# Side-chain mutations in a minibinder against Collinsella RusA

The chosen site on the Collinsella endodeoxyribonuclease RusA poses a problem of mixed chemistry: exposed strands and loops carry hydrophobic side chains among charged groups and polar backbone. A binder has to cover the greasy parts without burying polar atoms that have no partner. All structures and binding outcomes described here were computed, and none was measured.

Target sequence: MARRELIDRLEFFIPTNRVAKNGRKQGMDGLNEIVRQSRGNVHLANKRKYENERHVAKYALEAMKEAGWVADERLCFVELTFIEPDKRRDDDNVFAGAKYILDALCRPHPRGGRIIHSNGVGAFFDDDPFHVALHCKRGEPDKQNPGVRVRITRMVEDGS

Starting binder sequence: MKKIKRIIKRNNIASLKANIELVEEYIKSAEEQAERTSDEDIRRKLNRQRRYLEKVLKELKKRLKKKEAKQ

Structure prediction before any mutation:
């Protein structure tokens, strides 16, 4: 069995998956998009949520493979830096995206007789407070490359 | 909490200080987020996160005191 490389940090960028009709890049889905979808049609809302999770998962898997990242039970400090194209959306709207980002990163696991986070890539064991401490912040706006920077830092396990 | 204590026991002083800084930052973040949210479910999750981190912080500081006293 190959030796597993233990690292304390995984970092990657998720470019936005949203482009306006005029070709301008938009921030990733926030509260307004999530709420609008829920009020319109539950099946369409679920489809859009799944689309966002698949998008996150694509970049997370790439980073995990490159880094040799293997989840374990350590407490993870997850920093999400939201890069918006401008300053128009407020924090409550923007940070609502954390929900589907964490869902996509979490390990699928049983809860209440079913598997939750079935599309999650397993960057961490569970999204409860014993496994994830979340920090959401904004970065400098960027019209060219809006998206979300993810940094997962695990408690240092090894000592000298 | 059993695994966390094992990790803390093996940490050197530099690792203990690094972990303390991370935990303190995230405790403050959880407090601020809980104060701002109007969603009771989110507030409850943030408070659970904060309370757990406070327990972790207590263990980290206890161990750091022990190691510094032996220097």
């Amino acid at each position: 069995m190959a030796r597993r490389e233990l690292i304390d940090r995984l970092e990657f960028f998720i470019p936005t998956n949203r482009v306006a009709k005029n070709g301008r890049k938009q921030g990733m889905d926030g509260l307004n998009e999530i709420v609008r979808q829920s009020r319109g049609n539950v099946h369409l809302a679920n489809k859009r949520k799944y689309e966002n999770e698949r998008h996150v998962a694509k970049y997370a898997l790439e980073a995990m493979k490159e880094a040799g990242w293997v989840a374990d039970e350590r407490l993870c400090f997850v920093e999400l830096t939201f890069i918006e194209p401008d300053k128009r959306r407020d924090d409550d709207n923007v940070f609502a995206g954390a929900k589907y980002i964490l869902d996509a990163l979490c390990r699928p696991h049983p809860r209440g007789g079913r598997i939750i986070h079935s599309n999650g890539v397993g960057a961490f064991f569970d999204d409860d407070p014993f496994h994830v401490a979340l920090h959401c912040k904004r970065g400098e706006p960027d019209k060219q490359n809006p998206g979300v920077r993810v940094r997962i830092t695990r408690m240092v396990e090894d000592g000298s | 909490m059993k695994k966390i204590k094992r990790i803390i026991k093996r940490n050197n002083i530099a690792s203990l200080k690094a972990n303390i800084e991370l935990v303190e930052e995230y405790i403050k973040s959880a407090e601020e987020q809980a104060e701002r949210t109007s969603d009771e479910d989110i507030r409850r999750k943030l408070n659970r996160q904060r309370r757990y981190l406070e327990k972790v912080l207590k263990e980290l500081k206890k161990r750091l005191k022990k190691k510094e006293a032996k220097q």

The starting design, a 71-residue, three-helix minibinder, laid helices 2 and 3 across the target's strands, while helix 1 met the loops around target R74 and M155. Each variant was made from the running best and compared with it.

## Q33F

Binder Q33, in helix 2, hydrogen-bonded to the backbone of target L134. The Q33F variant was predicted to far outperform the starting design in binding.

The phenylalanine gave up that bond and packed on target F95. Binder R36 gained a salt bridge with target D91, binder T37 a hydrogen bond to target D92, and binder Y26 a contact with target V78, while binder V56 eased away from target M155. Pairing the aromatic rings probably anchored this end of helix 2 and brought its polar neighbors within reach of the aspartates. Q33F became the running best.

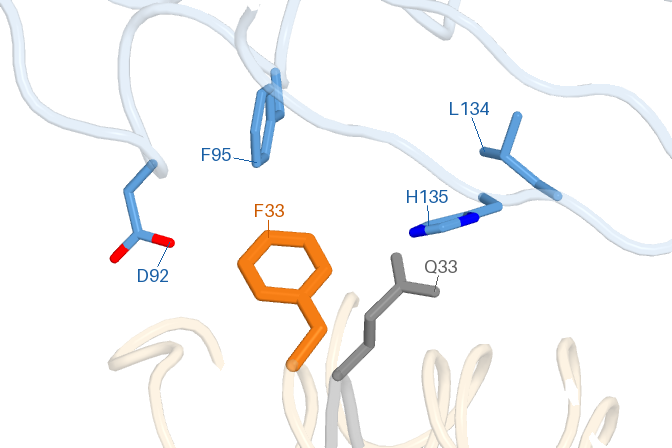
Q33F with target D92, F95, L134 and H135; in the close-ups the old side chain is gray, the new one orange and the target's residues blue. In every panel, a dashed line is a polar contact in that particular model; a bond that most other predictions lack is treated as absent in the text.

## L53H

Binder L53, in helix 3, packed on target A133. For the L53H variant, predicted affinity fell far below that of the running best.

No reliable bound arrangement emerged, so there were no new contacts to interpret. A polar imidazole may be a poor substitute where leucine's shape and hydrophobicity suit a small nonpolar partner. L53 was kept.

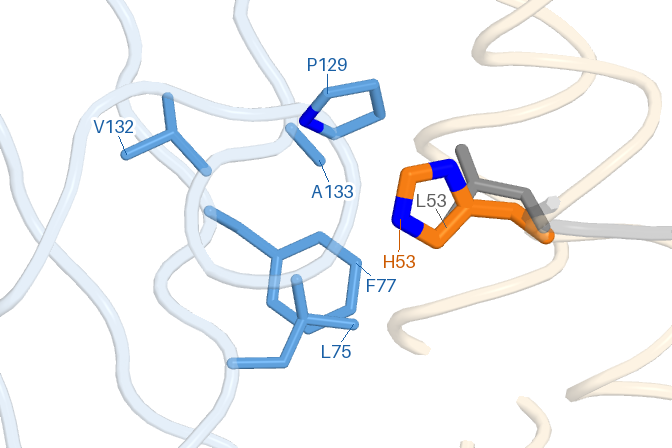
L53H with target L75, F77, P129, V132 and A133.

## R48W

Binder R48, in helix 3, lay against target P129. With R48W, the binder ranked far below the running best in predicted binding.

Tryptophan touched both P129 and F130 of the target, and binder L53 reached target F77. However, binder Y26 lost target V78 and L134, and binder I8 lost target M155. The rigid ring may have shifted the binder, buying local contact at the expense of packing elsewhere. The mutation was dropped.

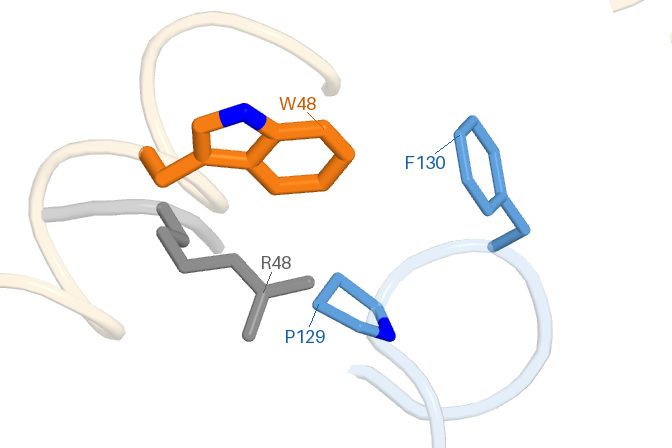
R48W with target P129 and F130.

## R48E

R48E reversed the charge of the same binder residue beside target P129. This variant was expected to attach much less firmly than the running best.

Glutamate made no persistent target contact, and the salt bridge from binder K3 to target E73 disappeared. Together with the tryptophan result, this suggested that arginine's long, flexible chain, and perhaps its positive charge on a site rich in carboxylates, suited the position. R48 stayed.

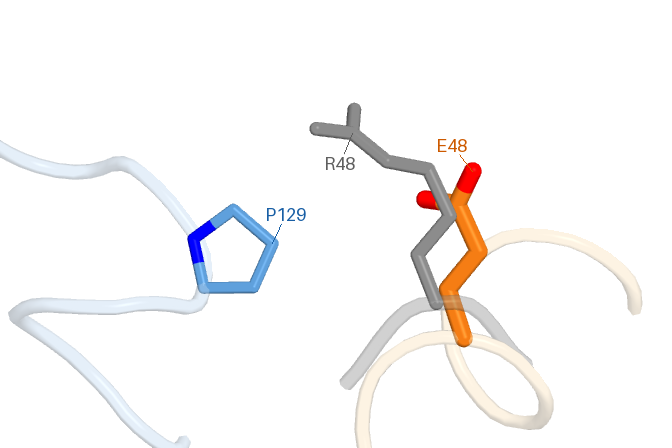
R48E with target P129.

## L22F

Binder L22, in helix 2, packed on target F77 and T153. The L22F variant underperformed the running best in predicted binding.

Phenylalanine kept both partners, and binder E25 gained a contact with target H135. These contacts did not explain the decline, although a flat ring may fit this space less well than leucine. L22 was retained.

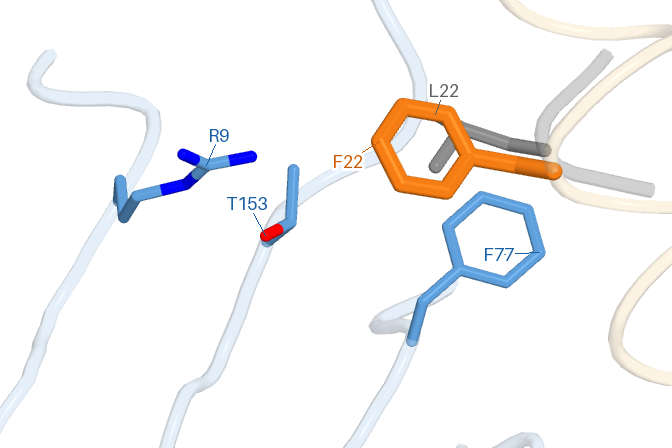
L22F with target R9, F77 and T153.

## I8F

In the running best, binder I8 in helix 1 rested on target M155. For the I8F variant, computed affinity dropped sharply.

The ring still touched M155, but binder I4 no longer did. Binder Y26 also lost target V78, while binder L53 gained target F77. The extra bulk plausibly displaced the neighboring side chains gathered around the methionine. I8 was kept.

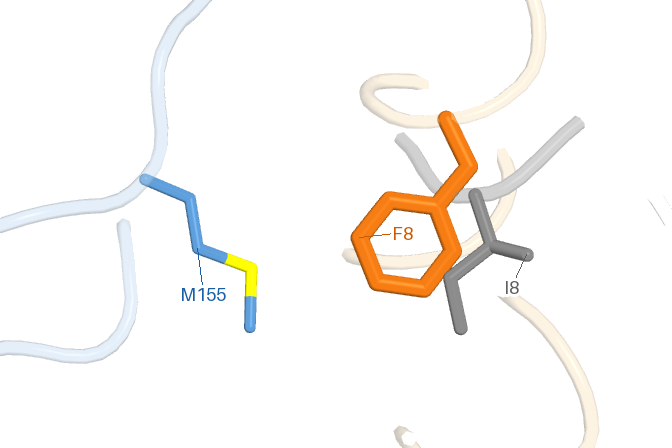
I8F with target M155.

## R36K

Binder R36, at the end of helix 2, formed a salt bridge with target D91. With R36K, the predictions placed the binder well below the running best.

Lysine preserved the bridge and no other contact changed, leaving the large loss unexplained. One possibility is that arginine's guanidinium, which can engage both carboxylate oxygens, supplies a geometry that lysine cannot. R36 stayed.

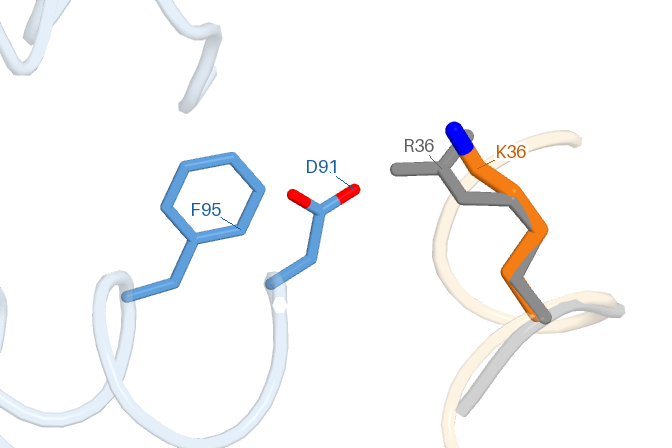
R36K with target D91 and F95.

## N19K

Binder N19, in helix 2, packed on target M155 and V156 and hydrogen-bonded to the V156 backbone. Carrying N19K, the binder was predicted to hold the target far less firmly.

Lysine kept those interactions and added a salt bridge to target D158; binder E25 and F33 also picked up target H135 and C136, respectively. In helix 1, though, K3 lost its bridge to target E73 and I4 lost target M155. The longer side chain may have disturbed the seating of that helix more than an exposed ion pair could repay. N19 was retained.

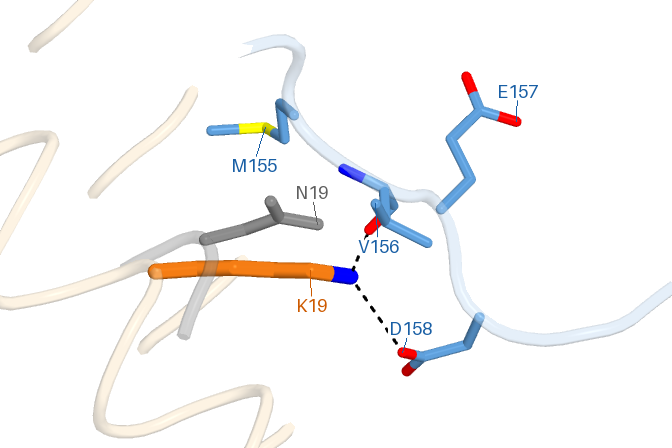
N19K with target M155, V156, E157 and D158.

## L53I

L53I replaced the helix 3 leucine that touched target A133 with its isomer. In the model, this variant underperformed the running best as a binder.

Isoleucine packed on target L75 and F77 instead. Binder N12 and Y26 gained hydrogen bonds to target D158 and the L134 backbone, respectively, and binder L22 reached target M155. Meanwhile Y26 lost target V78 and H135, and binder I8 lost M155. Staying hydrophobic seemed less costly than introducing histidine, but branching near the backbone apparently rearranged the packing. L53 stayed.

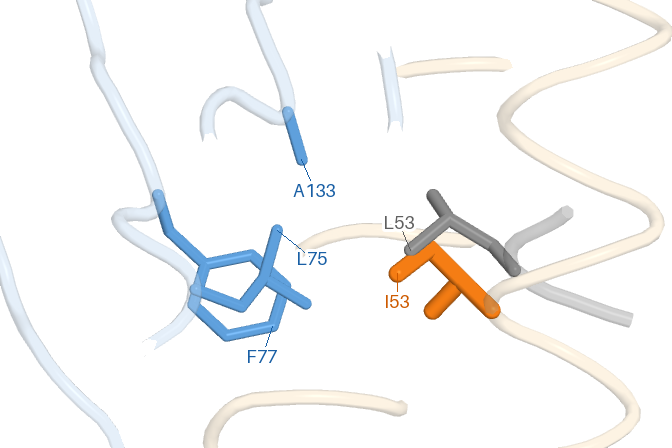
L53I with target L75, F77 and A133.

## Y26L

Binder Y26, midway along helix 2, spanned target F77, V78, A133, L134 and H135. For the Y26L variant, predicted affinity fell steeply.

Leucine reached only F77. Binder L22 and S29 found new contacts, but binder V23 lost target F77, F33 lost target F95, and T37 lost its bond to target D92. The smaller side chain probably could not cover the strands, letting helix 2 settle differently. Y26 was kept.

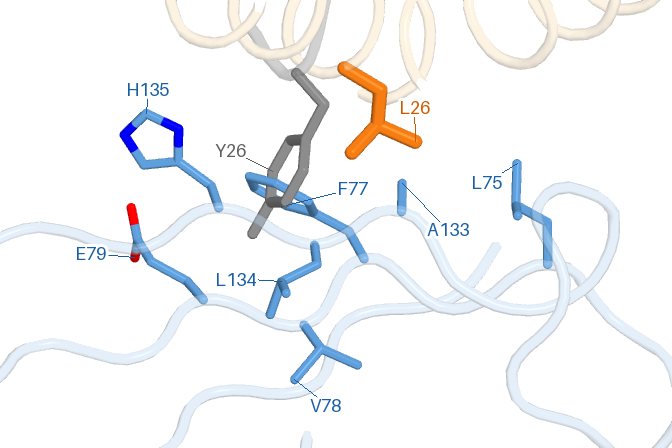
Y26L with target L75, F77, V78, E79, A133, L134 and H135.

## V56I

Binder V56, in helix 3, only grazed target M155. With V56I, the binder ranked below the running best in computed binding.

Isoleucine made marginal contact with target L75 and M155. Binder L53 gained target F77, but binder I8 lost M155. The added carbon may have crowded its neighbors without forming a substantial contact of its own. The mutation was dropped.

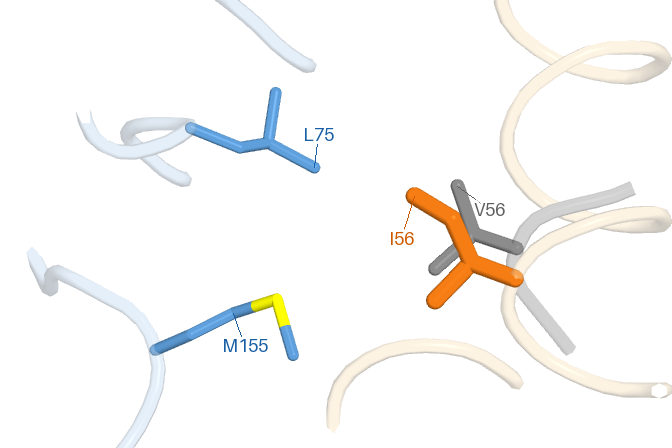
V56I with target L75 and M155.

## S29T

Binder S29, in helix 2, sat against target H135. Carrying S29T, the binder was expected to attach much more weakly.

Threonine still touched H135, but the links from binder R36 to target D91, T37 to target D92 and Y26 to target V78 were all lost. Branching at the beta carbon is awkward in a helix and may have nudged the far end of helix 2 off the aspartates. S29 stayed.

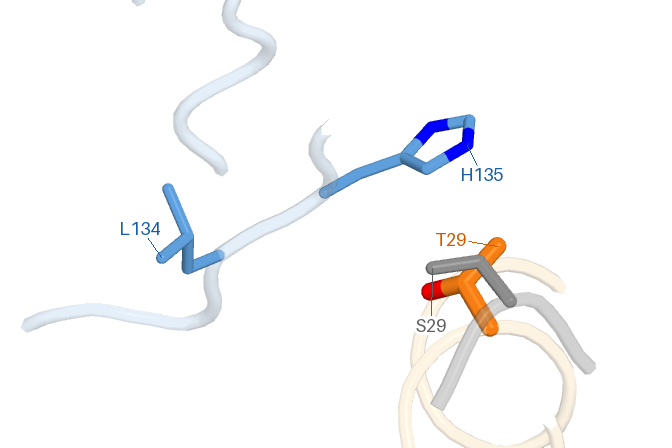
S29T with target L134 and H135.

## S29L

S29L put a larger, nonpolar side chain at the same binder position facing target H135. This variant roughly matched the running best in predicted binding.

Leucine packed on H135 and left the aspartate contacts intact. Binder E25 moved away from the like-charged target E79, while binder Y26 lost target V78 and L134, changes that may have offset each other. Leucine's tolerance suggested that threonine's difficulty was its branching point rather than its size. With no clear gain, S29 was retained.

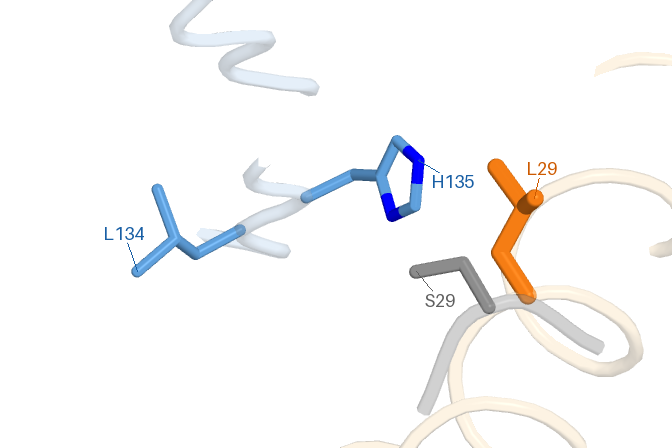
S29L with target L134 and H135.

## N19S

N19S shortened the binder asparagine that touched target M155 and V156 and bonded to the V156 backbone. Predicted affinity for this variant dropped far below that of the running best.

The model could not place the binder with confidence. Serine may be too short to supply both the packing and the hydrogen bond. Since lysine had also fared poorly, asparagine's intermediate reach appeared to matter, and N19 was kept.

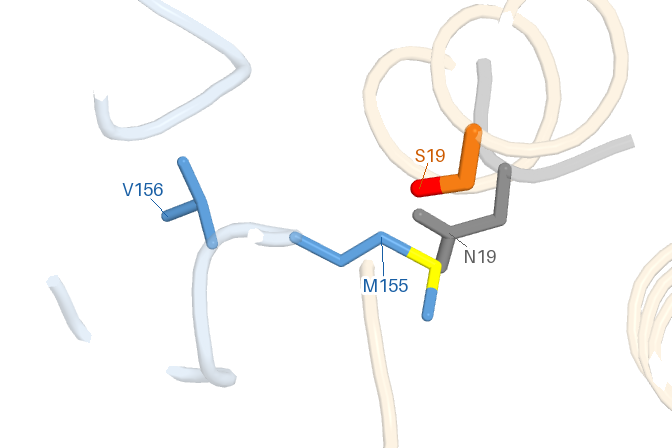
N19S with target M155 and V156.

## E25L

Binder E25, in helix 2, lay close to target E79, a potentially repulsive pairing. With E25L, the binder ranked far beneath the running best in predicted binding.

Leucine found no stable partner. Binder N11 and N12 gained contacts with target D158, while binder I4 lost target M155 and I7 lost target E157. Removing the like charge evidently was not enough, and the shift around helix 1 had no obvious local explanation. E25 stayed.

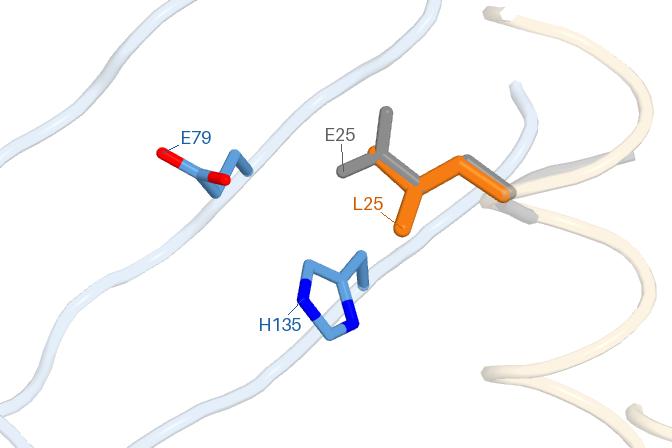
E25L with target E79 and H135.

## Q49N

Binder Q49, in helix 3, packed on target A133 and hydrogen-bonded to the backbone of target L134. Carrying Q49N, the binder was predicted to grip the target much less firmly.

The shorter amide bonded instead to the backbone of target P129 and V132, packing on P129 and A133. Binder F33 gained target C136, but binder I4 and I8 lost target M155, and Y52 lost P129. Switching backbone partners probably pulled the binder out of register. Q49 was retained.

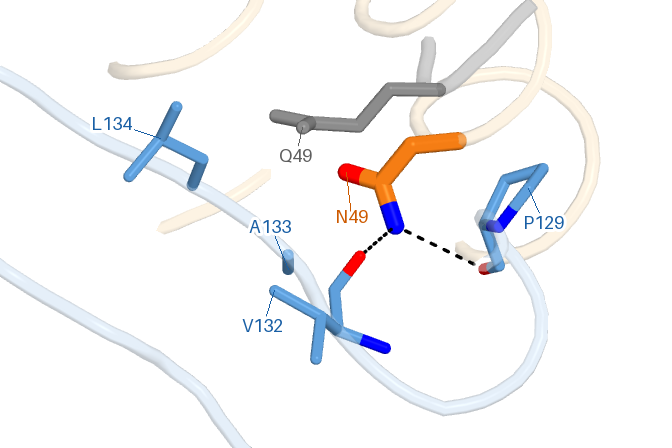
Q49N with target P129, V132, A133 and L134.

## Y26F

Y26F removed the hydroxyl from the binder ring covering target F77, V78, A133, L134 and H135. This variant was modelled as a weaker binder than the running best.

Phenylalanine kept all those partners, and the only lost contact was binder K3's packing on target E73. The milder decline than with leucine suggested that the ring did much of the work, but the contacts did not reveal what the hydroxyl added. Y26 stayed.

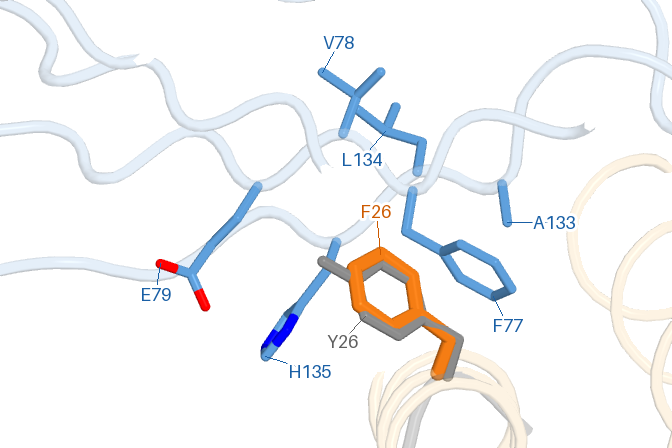
Y26F with target F77, V78, E79, A133, L134 and H135.

## S38K

Binder S38, in the loop after helix 2, hydrogen-bonded to target D92 through both its backbone and its side chain. For the S38K variant, predicted affinity rose above that of the running best.

Lysine kept the backbone bond, lost the side-chain bond and formed no salt bridge, so direct contacts did not account for the gain. A positive charge near target D91 and D92 may have provided longer-range attraction. S38K was carried forward.

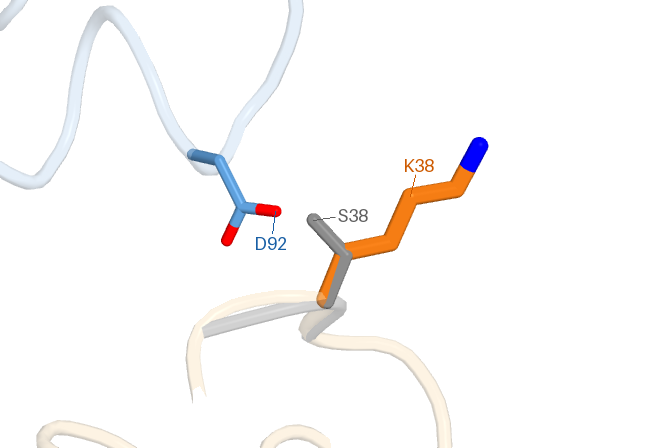
S38K with target D92.

## The resulting design

The best design overall combined Q33F and S38K. It was predicted to bind far better than the starting design, with a confidently modelled interface.

Final binder sequence: MKKIKRIIKRNNIASLKANIELVEEYIKSAEEFAERTKDEDIRRKLNRQRRYLEKVLKELKKRLKKKEAKQ

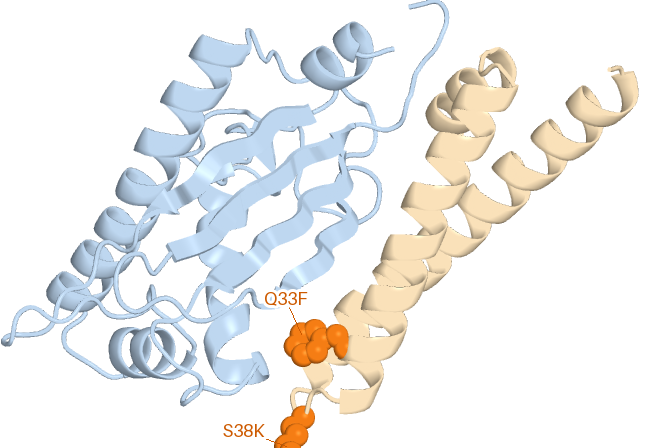
The whole final complex, with the target in pale blue, the binder in pale orange and the side chains that differ from the start as orange spheres.

## What this target wants from a binder

The predictions favor an interface built on helix 2, with tyrosine at binder position 26 across the target's strands, leucine at 22 on target F77, and phenylalanine at 33 against target F95. Near target D91 and D92, they favor arginine at binder position 36 and lysine at 38, with T37 supplying a hydrogen bond.

Where the binder meets target backbone, they favor amides of the appropriate length: asparagine at 19 for target V156 and glutamine at 49 for target L134. Elsewhere they prefer modest aliphatic side chains, with binder I8 on target M155, V56 nearby and L53 on target A133, along with arginine at 48 beside target P129. Binder position 29 accepts serine or leucine.

The predictions argue against larger rings at binder positions 8, 22 and 48, beta-branching at 29 and 53, histidine at 53, a negative charge at 48, and replacing E25 with leucine merely to remove a like charge. An added contact was worth little when established packing was lost, and even conservative swaps that kept their partners could lower predicted affinity.